# Side-chain recognition between a nanobody and a MarR-family regulator

The target is a MarR-family transcriptional regulator from Alphaproteobacteria.

Target sequence: MLRTLSLEQVRGEMPDLTTRQAAILLTIYLEPPPHTVRGLAAKLNVTKPVITRALDTMGALGLVSRHRDEKDRRNVLIKRTVTGALYVEKLGDLMIAKARELPL

Starting nanobody sequence: QVQLVESGGGLVQAGGSLRLSCAASGFTFSSLMMAWFRRAPGKEREFVAYIDTDDDYIEYTDSVKGRFTISRDHAKNTVSLQMNSLRPEDTAVYYCAKAVSSRSRPKIYWGQGTRVTVSA

A model of the two together, with the target as the first chain:
């Protein structure tokens, strides 16, 4: 059972994220917009370069998208994607399934 | 009880048009986005278009850009997909999807689908 679930996780081609990357991604998907590098850095108490590096990785995976703010072109808005929403749902489903298999 | 109901599918000749509609009801939590997916015979479900419900930001898959238009009626809580210049490759069951945010995590709900057939 447990080995079978692990193989389906790998076969599902779910990208591995660091704990920090996952925390940033969940913030984008669970908290209200707008999302900016400055706002995420303040919210998570990390530096802007930490946020930017995480967004570079997750952007390359299609989990987030970055766009210039039309009202302030110095500002970068972080947008949700359909791929990112599917990833976050799947992550939550896997965590619930694992919790149900833990010893009481 | 949450529900998504698609309509507007049918048979159309290549070069023709169809307008799909999706009505959402029973949702009491924050919406993240509404989307259209499609599944062609023998293929996996693929993304077609989405609209972010916070700021109406829109994305399309490349193969439909310039031909399909997603739009939303905020008052009726519906999303539509105007499909122009249809090709036989667009033949699929089209699914409406709604992503919502709850306290614990995002959740995606799916409609039952509407069939679109494009004849050569």
């Amino acid at each position: 059972m447990l080995r079978t679930l692990s193989l389906e996780q790998v076969r599902g081609e779910m990208p591995d994220l660091t704990t920090r990357q996952a925390a940033i991604l969940l913030t984008i998907y669970l908290e209200p917009p707008p999302h900016t590098v400055r706002g995420l850095a303040a919210k998570l108490n990390v530096t802007k370069p930490v946020i930017t590096r995480a967004l570079d990785t997750m952007g390359a995976l299609g989990l987030v998208s970055r766009h210039r703010d039309e009202k302030d072109r110095r500002n970068v808005l972080i947008k949700r994607t359909v791929t990112g929403a599917l990833y976050v749902e799947k992550l939550g489903d896997l965590m619930i399934a694992k919790a149900r298999e833990l010893p009481l | 009880q949450v529900q998504l109901v698609e309509s507007g599918g049918g048979l159309v000749q290549a070069g023709g048009s169809l307008r799909l509609s999706c009505a959402a009801s029973g949702f009491t939590f924050s919406s993240l986005m509404m989307a259209w997916f499609r599944r062609a015979p023998g293929k996996e479900r693929e993304f077609v278009a989405y609209i972010d419900t916070d700021d109406d930001y829109i994305e399309y898959t490349d193969s439909v850009k310039g031909r399909f238009t997603i739009s939303r009626d905020h008052a009726k809580n519906t999303v539509s997909l105007q499909m122009n210049s249809l090709r036989p490759e667009d033949t699929a069951v089209y699914y409406c999807a709604k992503a919502v945010s709850s306290r614990s995590r995002p959740k995606i709900y799916w409609g039952q689908g509407t069939r679109v057939t494009v004849s050569a």

All structures and binding changes described here are computational predictions, not experimental observations.

## Step 1. K107→R

The starting design is the first reference. Its K107 (numbered sequentially along the chain) lies in the third binding loop, CDR3, and forms a salt bridge with target E89. With K107→R, the complex is predicted to hold about as well as before. Arginine only grazes E89, so the retained positive charge may matter more than the precise pairing. Lysine stays.

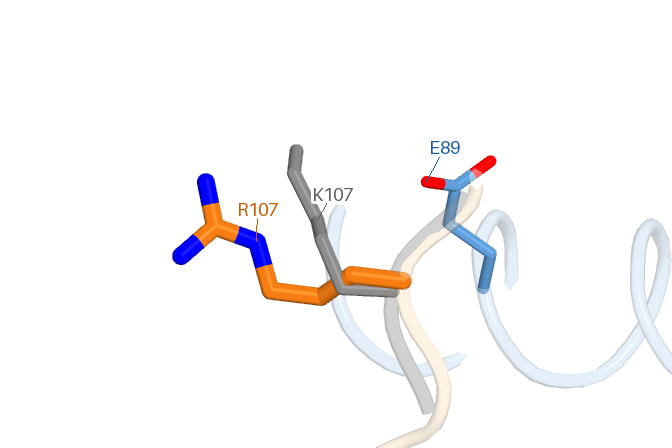
K107→R beside target E89, with the old side chain in gray, the new one in orange and target residues in blue. Each close-up shows one of several predicted models, with close polar atoms joined by dashes; only those that persist from model to model count as bonds in the text.

## Step 2. D54→E

Binder D54, in CDR2, rests against target P33 and pairs with target R80. If D54→E is applied, predicted binding goes up, and the variant becomes the reference. Glutamate keeps the P33 contact but lacks the salt bridge in this model, while binder M33 gains contact with target A85. The longer side chain may let the interface settle differently, though the contacts offer no clear explanation.

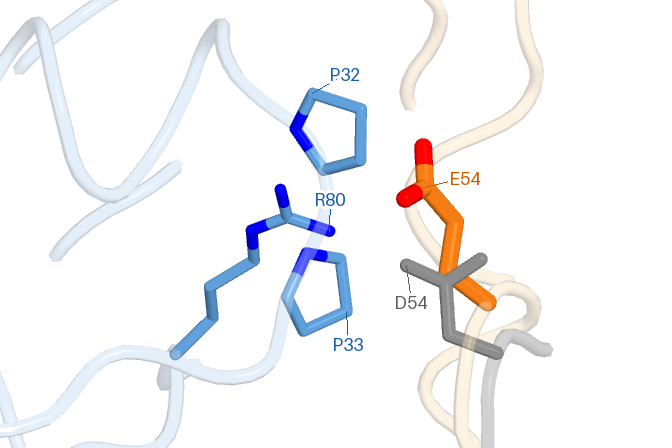
D54→E with target P32, P33 and R80.

## Step 3. D55→Y

The neighboring CDR2 residue, D55, touches target P33 and forms a salt bridge with target K79. For D55→Y, the computed verdict is strongly destabilizing. The variant cannot be placed reliably on the target, so its contacts are unknown. Replacing the small, charged partner of K79 with a bulky neutral ring is a plausible cause. Aspartate is retained.

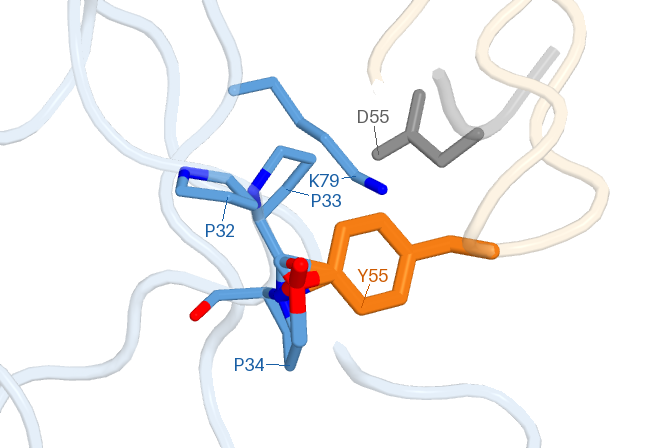
D55→Y with target P32, P33, P34 and K79.

## Step 4. P106→V

In CDR3, P106 lies against the hydrophobic helix residues L30 and V88 of the target. When P106→V is modelled, it comes out far ahead of the reference and replaces it. Valine keeps only the V88 contact, so added contacts do not explain the gain. It may suit the site by remaining compact and nonpolar while freeing the backbone from the constraint of the proline ring.

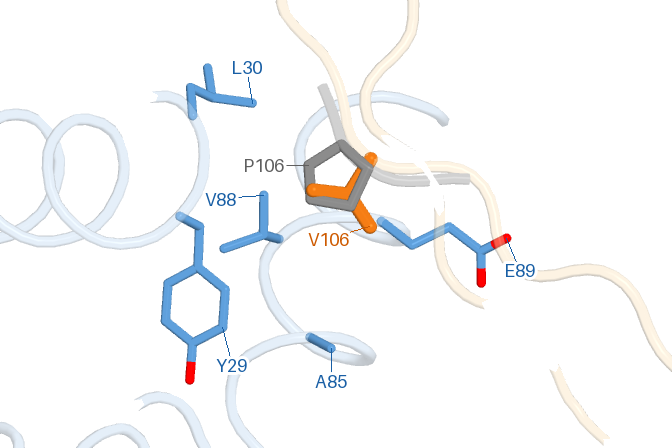
P106→V among target Y29, L30, A85, V88 and E89.

## Step 5. A35→Y

Binder A35, in CDR1, just reaches target V82. Owing to A35→Y, the complex is predicted to weaken. Tyrosine makes fuller contact with V82, but binder M33 loses its own hold on that residue. The ring probably crowds an already occupied patch, displacing a neighbor as it enters. The reference keeps alanine.

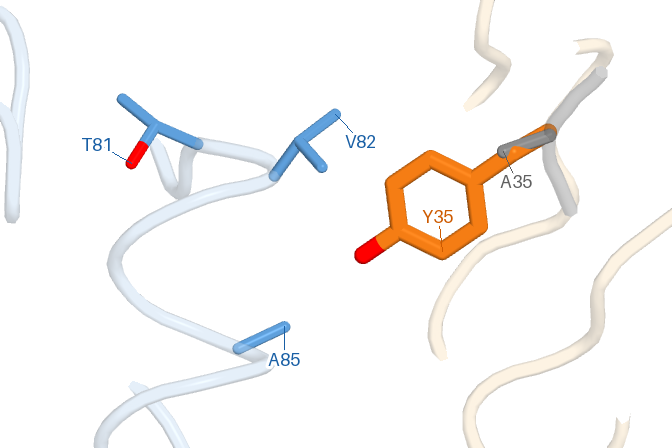
A35→Y beside target T81, V82 and A85.

## Step 6. R105→N

R105 of CDR3 forms a salt bridge with target D93 and lies along target I96. If the binder receives R105→N, binding is expected to fall. Asparagine only brushes target L30, G92 and I96. Short and neutral, it appears unable to replace either the ion pair or the nonpolar contact of arginine, and it is not adopted.

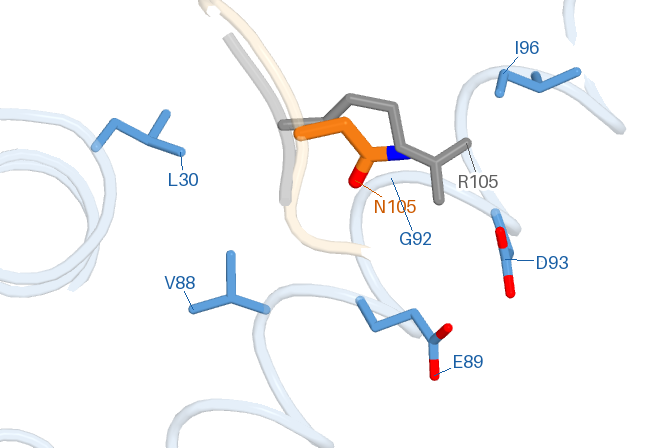
R105→N with target L30, V88, E89, G92, D93 and I96.

## Step 7. R105→K

R105→K preserves the positive charge at the binder position that meets target D93 and I96. The prediction classes this substitution as destabilizing. Lysine holds neither partner and makes only a glancing contact with target L30. Charge alone thus seems insufficient: the reach and flat, hydrogen-bonding guanidinium group of arginine probably matter too. R105 remains.

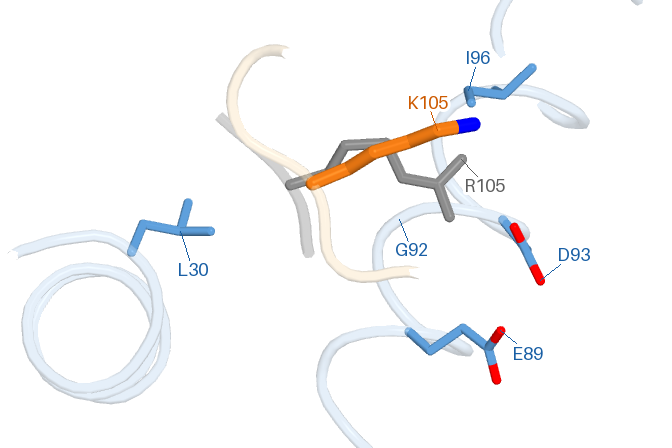
R105→K with target L30, E89, G92, D93 and I96.

## Step 8. V106→R

Binder V106 sits against target V88. When V106→R is evaluated, its predicted binding falls far behind that of the reference. No trustworthy bound arrangement emerges, so no new contacts can be assigned. A long, charged side chain is probably hard to accommodate on this largely hydrophobic patch, where it would have to shed water. Valine stays.

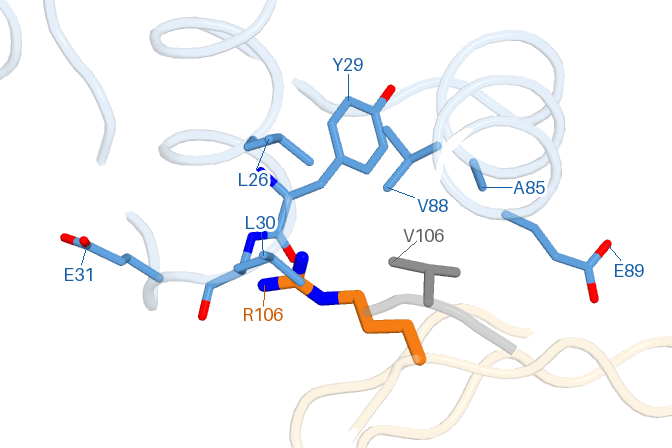
V106→R, laid onto the earlier design's pose, with target L26, Y29, L30, E31, A85, V88 and E89.

## Step 9. D52→Q

D52, in CDR2, forms an ion pair with target R80. After D52→Q, the modelled complex is about as stable as before. Glutamine lies against R80 and hydrogen-bonds to its backbone. Binder L32, F37 and V106 also gain contacts with target R80, L86 and A85, respectively. Together these may offset the lost salt bridge. The reference is unchanged.

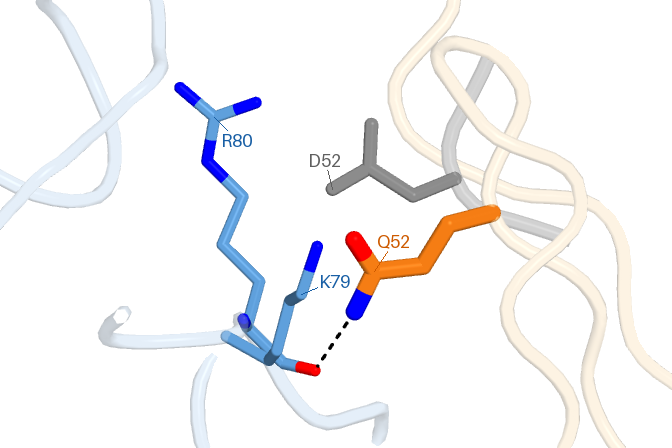
D52→Q beside target K79 and R80.

## Step 10. L32→I

In the reference, L32 of CDR1 only skims target Y29 and R80. If L32→I is applied, predicted binding stays flat. Isoleucine fits more closely against R80, while binder M33 loses contact with it. One nonpolar contact seems simply to replace another, and leucine is kept.

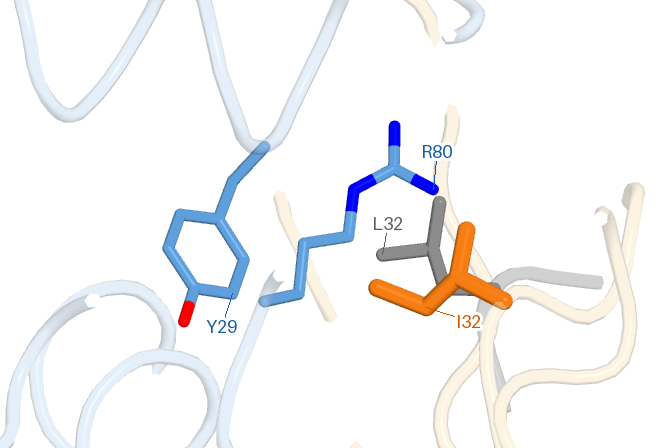
L32→I beside target Y29 and R80.

## Step 11. E54→G

In the current reference, binder E54 both touches target P33 and forms a salt bridge with target R80. For E54→G, which removes the side chain, the computed verdict is neutral. Glycine retains only a faint contact with P33. The salt bridge therefore seems dispensable, perhaps because binder D52 also pairs with R80 or because a more flexible loop compensates. Glutamate stays.

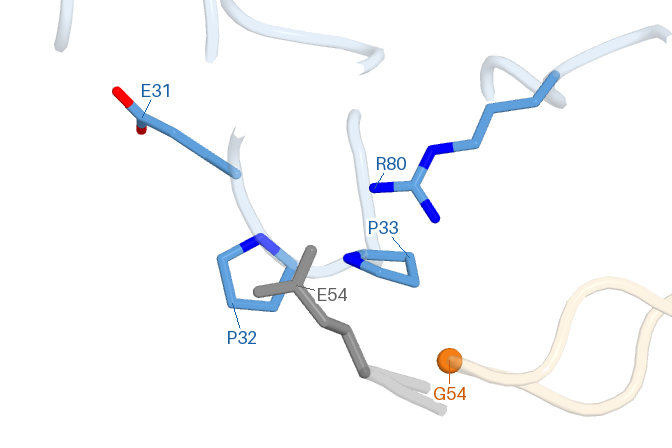
E54→G with target E31, P32, P33 and R80.

## Step 12. R105→E

R105→E reverses the charge of the CDR3 residue that engages target D93 and I96. Owing to this substitution, the complex is expected to weaken. The salt bridge disappears, and glutamate merely grazes target L30 and I96. An acid is probably a poor match for a helix face that already carries E89 and D93. The substitution is set aside.

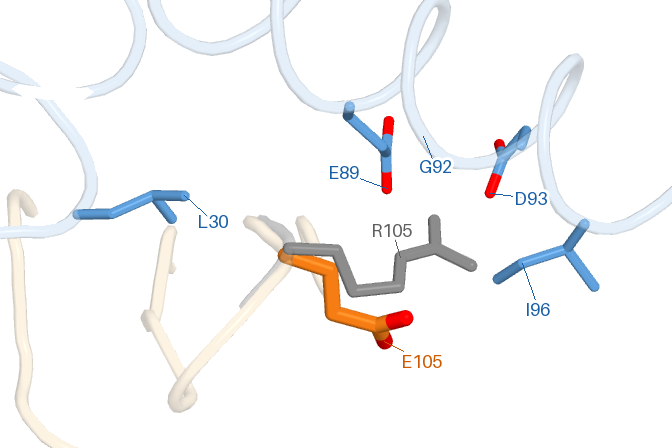
R105→E with target L30, E89, G92, D93 and I96.

## Step 13. R105→Y

R105→Y puts an aromatic ring where the binder's arginine meets target D93 and I96. If it is applied, computed binding goes down. Tyrosine loses both partners and scarcely reaches target L30, although binder L32 gains contact with target R80. Like asparagine, lysine and glutamate, it fails to pair with D93 or sit closely against I96, which suggests a shared cause. Arginine is retained.

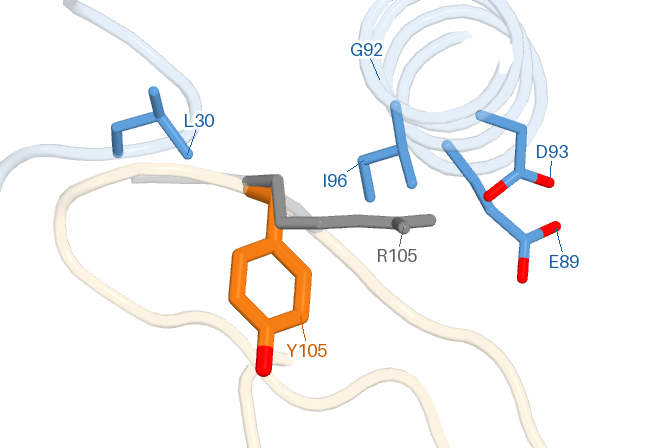
R105→Y with target L30, E89, G92, D93 and I96.

## Step 14. Y57→T

Y57, in CDR2, hydrogen-bonds to target H67 and leans on both H67 and K79. When Y57→T is modelled, it comes out roughly level with the reference. Threonine touches these residues only lightly, and binder D52 loses its salbridge partner, target R80. Meanwhile, binder L32, F37 and V106 gain contacts with target R80, L86 and A85, respectively, a redistribution that may balance the losses. Tyrosine stays.

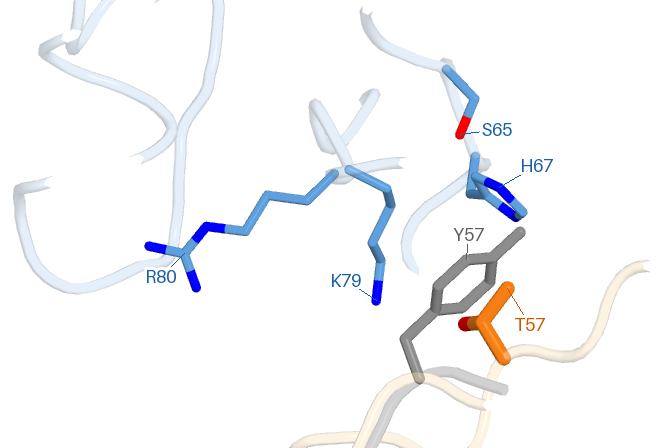
Y57→T with target S65, H67, K79 and R80.

## Step 15. S101→K

S101 of CDR3 makes only marginal contact with target L30. The prediction classes S101→K as stabilizing, and the variant becomes the reference. Lysine settles against L30, although its charge comes near the likewise positive target R80. Binder L32 takes over from M33 in touching R80, and binder framework residue E44 meets target E8. The hydrocarbon stem of lysine, together with these shifts, probably outweighs the repulsion.

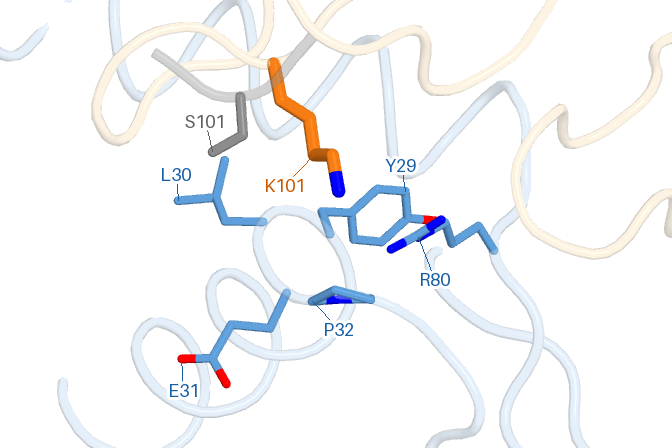
S101→K among target Y29, L30, E31, P32 and R80.

## Step 16. D55→F

Binder D55 contacts target P33 and pairs with the charge of target K79. Owing to D55→F, the modelled complex weakens. Phenylalanine lies against both residues but cannot form the salt bridge. Binder M33 gains contacts with target R80 and T81, while binder E44 parts from target E8. Taken with the tyrosine variant, this suggests that aromatic surface is a poor replacement for an acid beside K79. D55 remains.

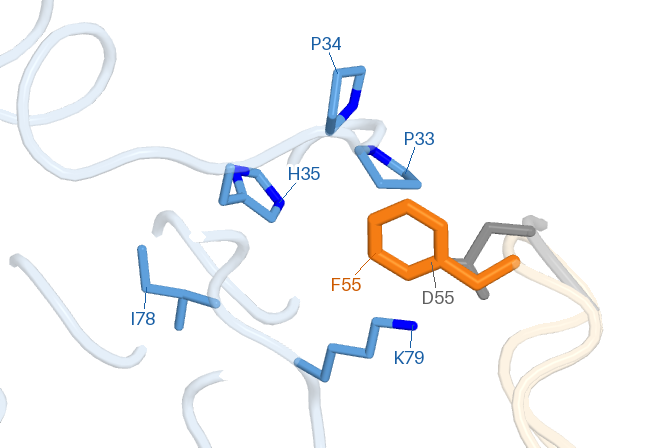
D55→F with target P33, P34, H35, I78 and K79.

## Step 17. I108→Q

I108, in CDR3, nestles against target A85, L86 and E89, and its backbone hydrogen-bonds to E89. If I108→Q is applied, binding is predicted to drop. The backbone bond survives, but the side-chain packing is lost. Binder K107 also loses its salbridge to E89, while binder V106 gains contact there. A polar amide probably covers this helical surface less well than branched, nonpolar isoleucine, which is kept.

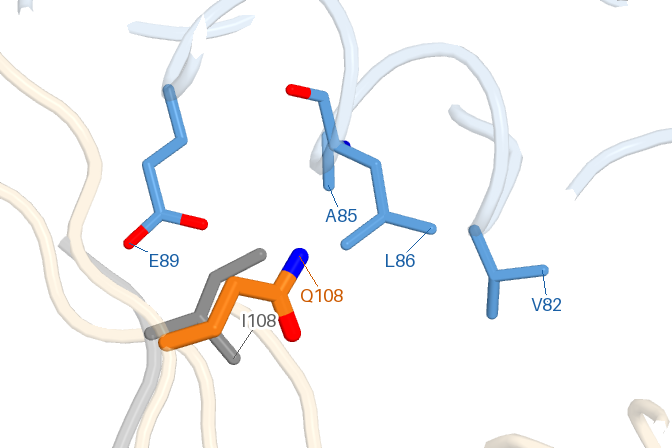
I108→Q with target V82, A85, L86 and E89.

## Step 18. E54→H

Binder E54 rests on target P33 and pairs with target R80. When E54→H is evaluated, its predicted binding trails that of the reference. Histidine keeps the P33 contact without the salt bridge. Binder L32 and K101 lose their proximity to R80, binder D55 leaves P33, and binder M33 gains contact with target R80 and T81. Because glycine is tolerated, disturbance by the ring is a likelier cause than lost charge alone. Glutamate stays.

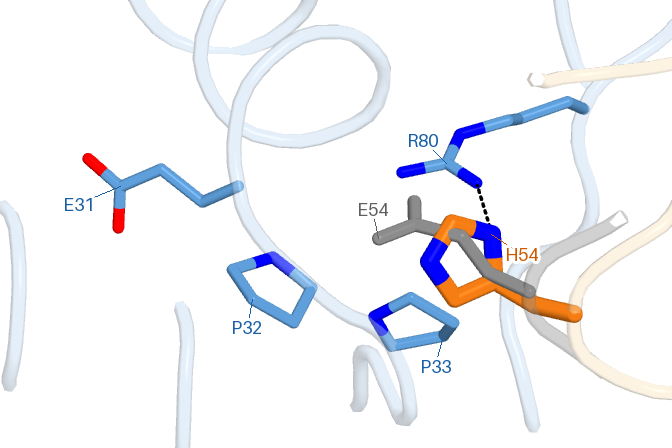
E54→H with target E31, P32, P33 and R80.

## Step 19. V106→Y

V106→Y enlarges the CDR3 residue that abuts target V88. The computed verdict is destabilizing, and valine is retained. Tyrosine spreads across target Y29, L30, A85 and V88, and binder Y50 gains packing against target R80. However, binder L32 and K101 are no longer close to R80, and binder E44 loses target E8. The ring may obtain its wider contact at the expense of the surrounding fit.

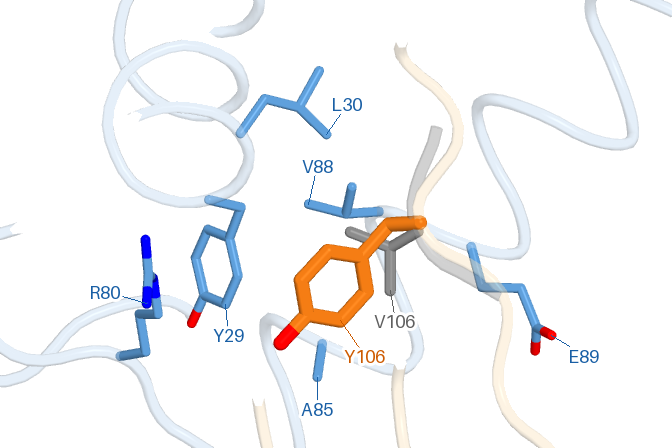
V106→Y among target Y29, L30, R80, A85, V88 and E89.

## The resulting design and the target's preferences

The best design of the series carries D54→E + P106→V + S101→K and is predicted to bind far better than the starting nanobody.

Final sequence: QVQLVESGGGLVQAGGSLRLSCAASGFTFSSLMMAWFRRAPGKEREFVAYIDTEDDYIEYTDSVKGRFTISRDHAKNTVSLQMNSLRPEDTAVYYCAKAVKSRSRVKIYWGQGTRVTVSA

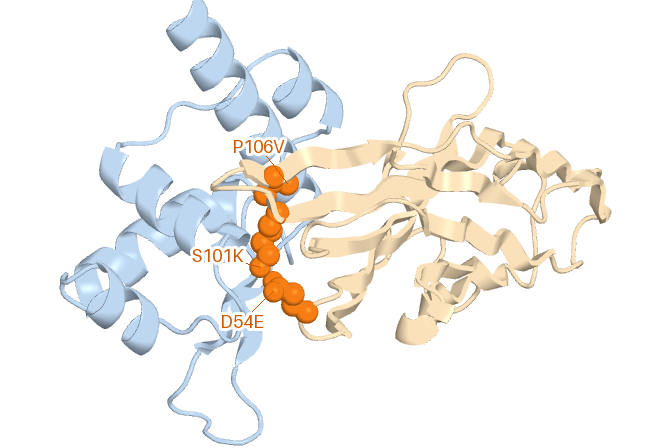
The whole final complex, with the target in pale blue, the binder in pale orange and the side chains that differ from the start as orange spheres.

Along the target helix running through A85 to I96, the predictions favor a CDR3 that combines compact nonpolar residues with a well-placed charge. Binder V106 meets target V88, binder I108 covers target A85, L86 and E89, and binder R105 reaches target D93 and I96. Either lysine or arginine serves at binder position 107, and lysine is preferred to serine at 101, beside target L30.

Near target K79 and R80, the predictions favor aspartate at binder position 55 and glutamate over aspartate at 54, where glycine is also tolerated. Binder positions 32, 52 and 57 each accept the one alternative tried. Binder M33, F37, F47 and Y50 gather around target V82 in the model, although no substitution tests them directly, and alanine is preferred to tyrosine at nearby position 35.

The predictions disfavor the rings tried at binder positions 35, 54, 55 and 106, as well as proline or arginine at 106, glutamine at 108 and every tested replacement of R105. On this target, they reward side chains that fit without unsettling their neighbors more than those that simply touch more surface.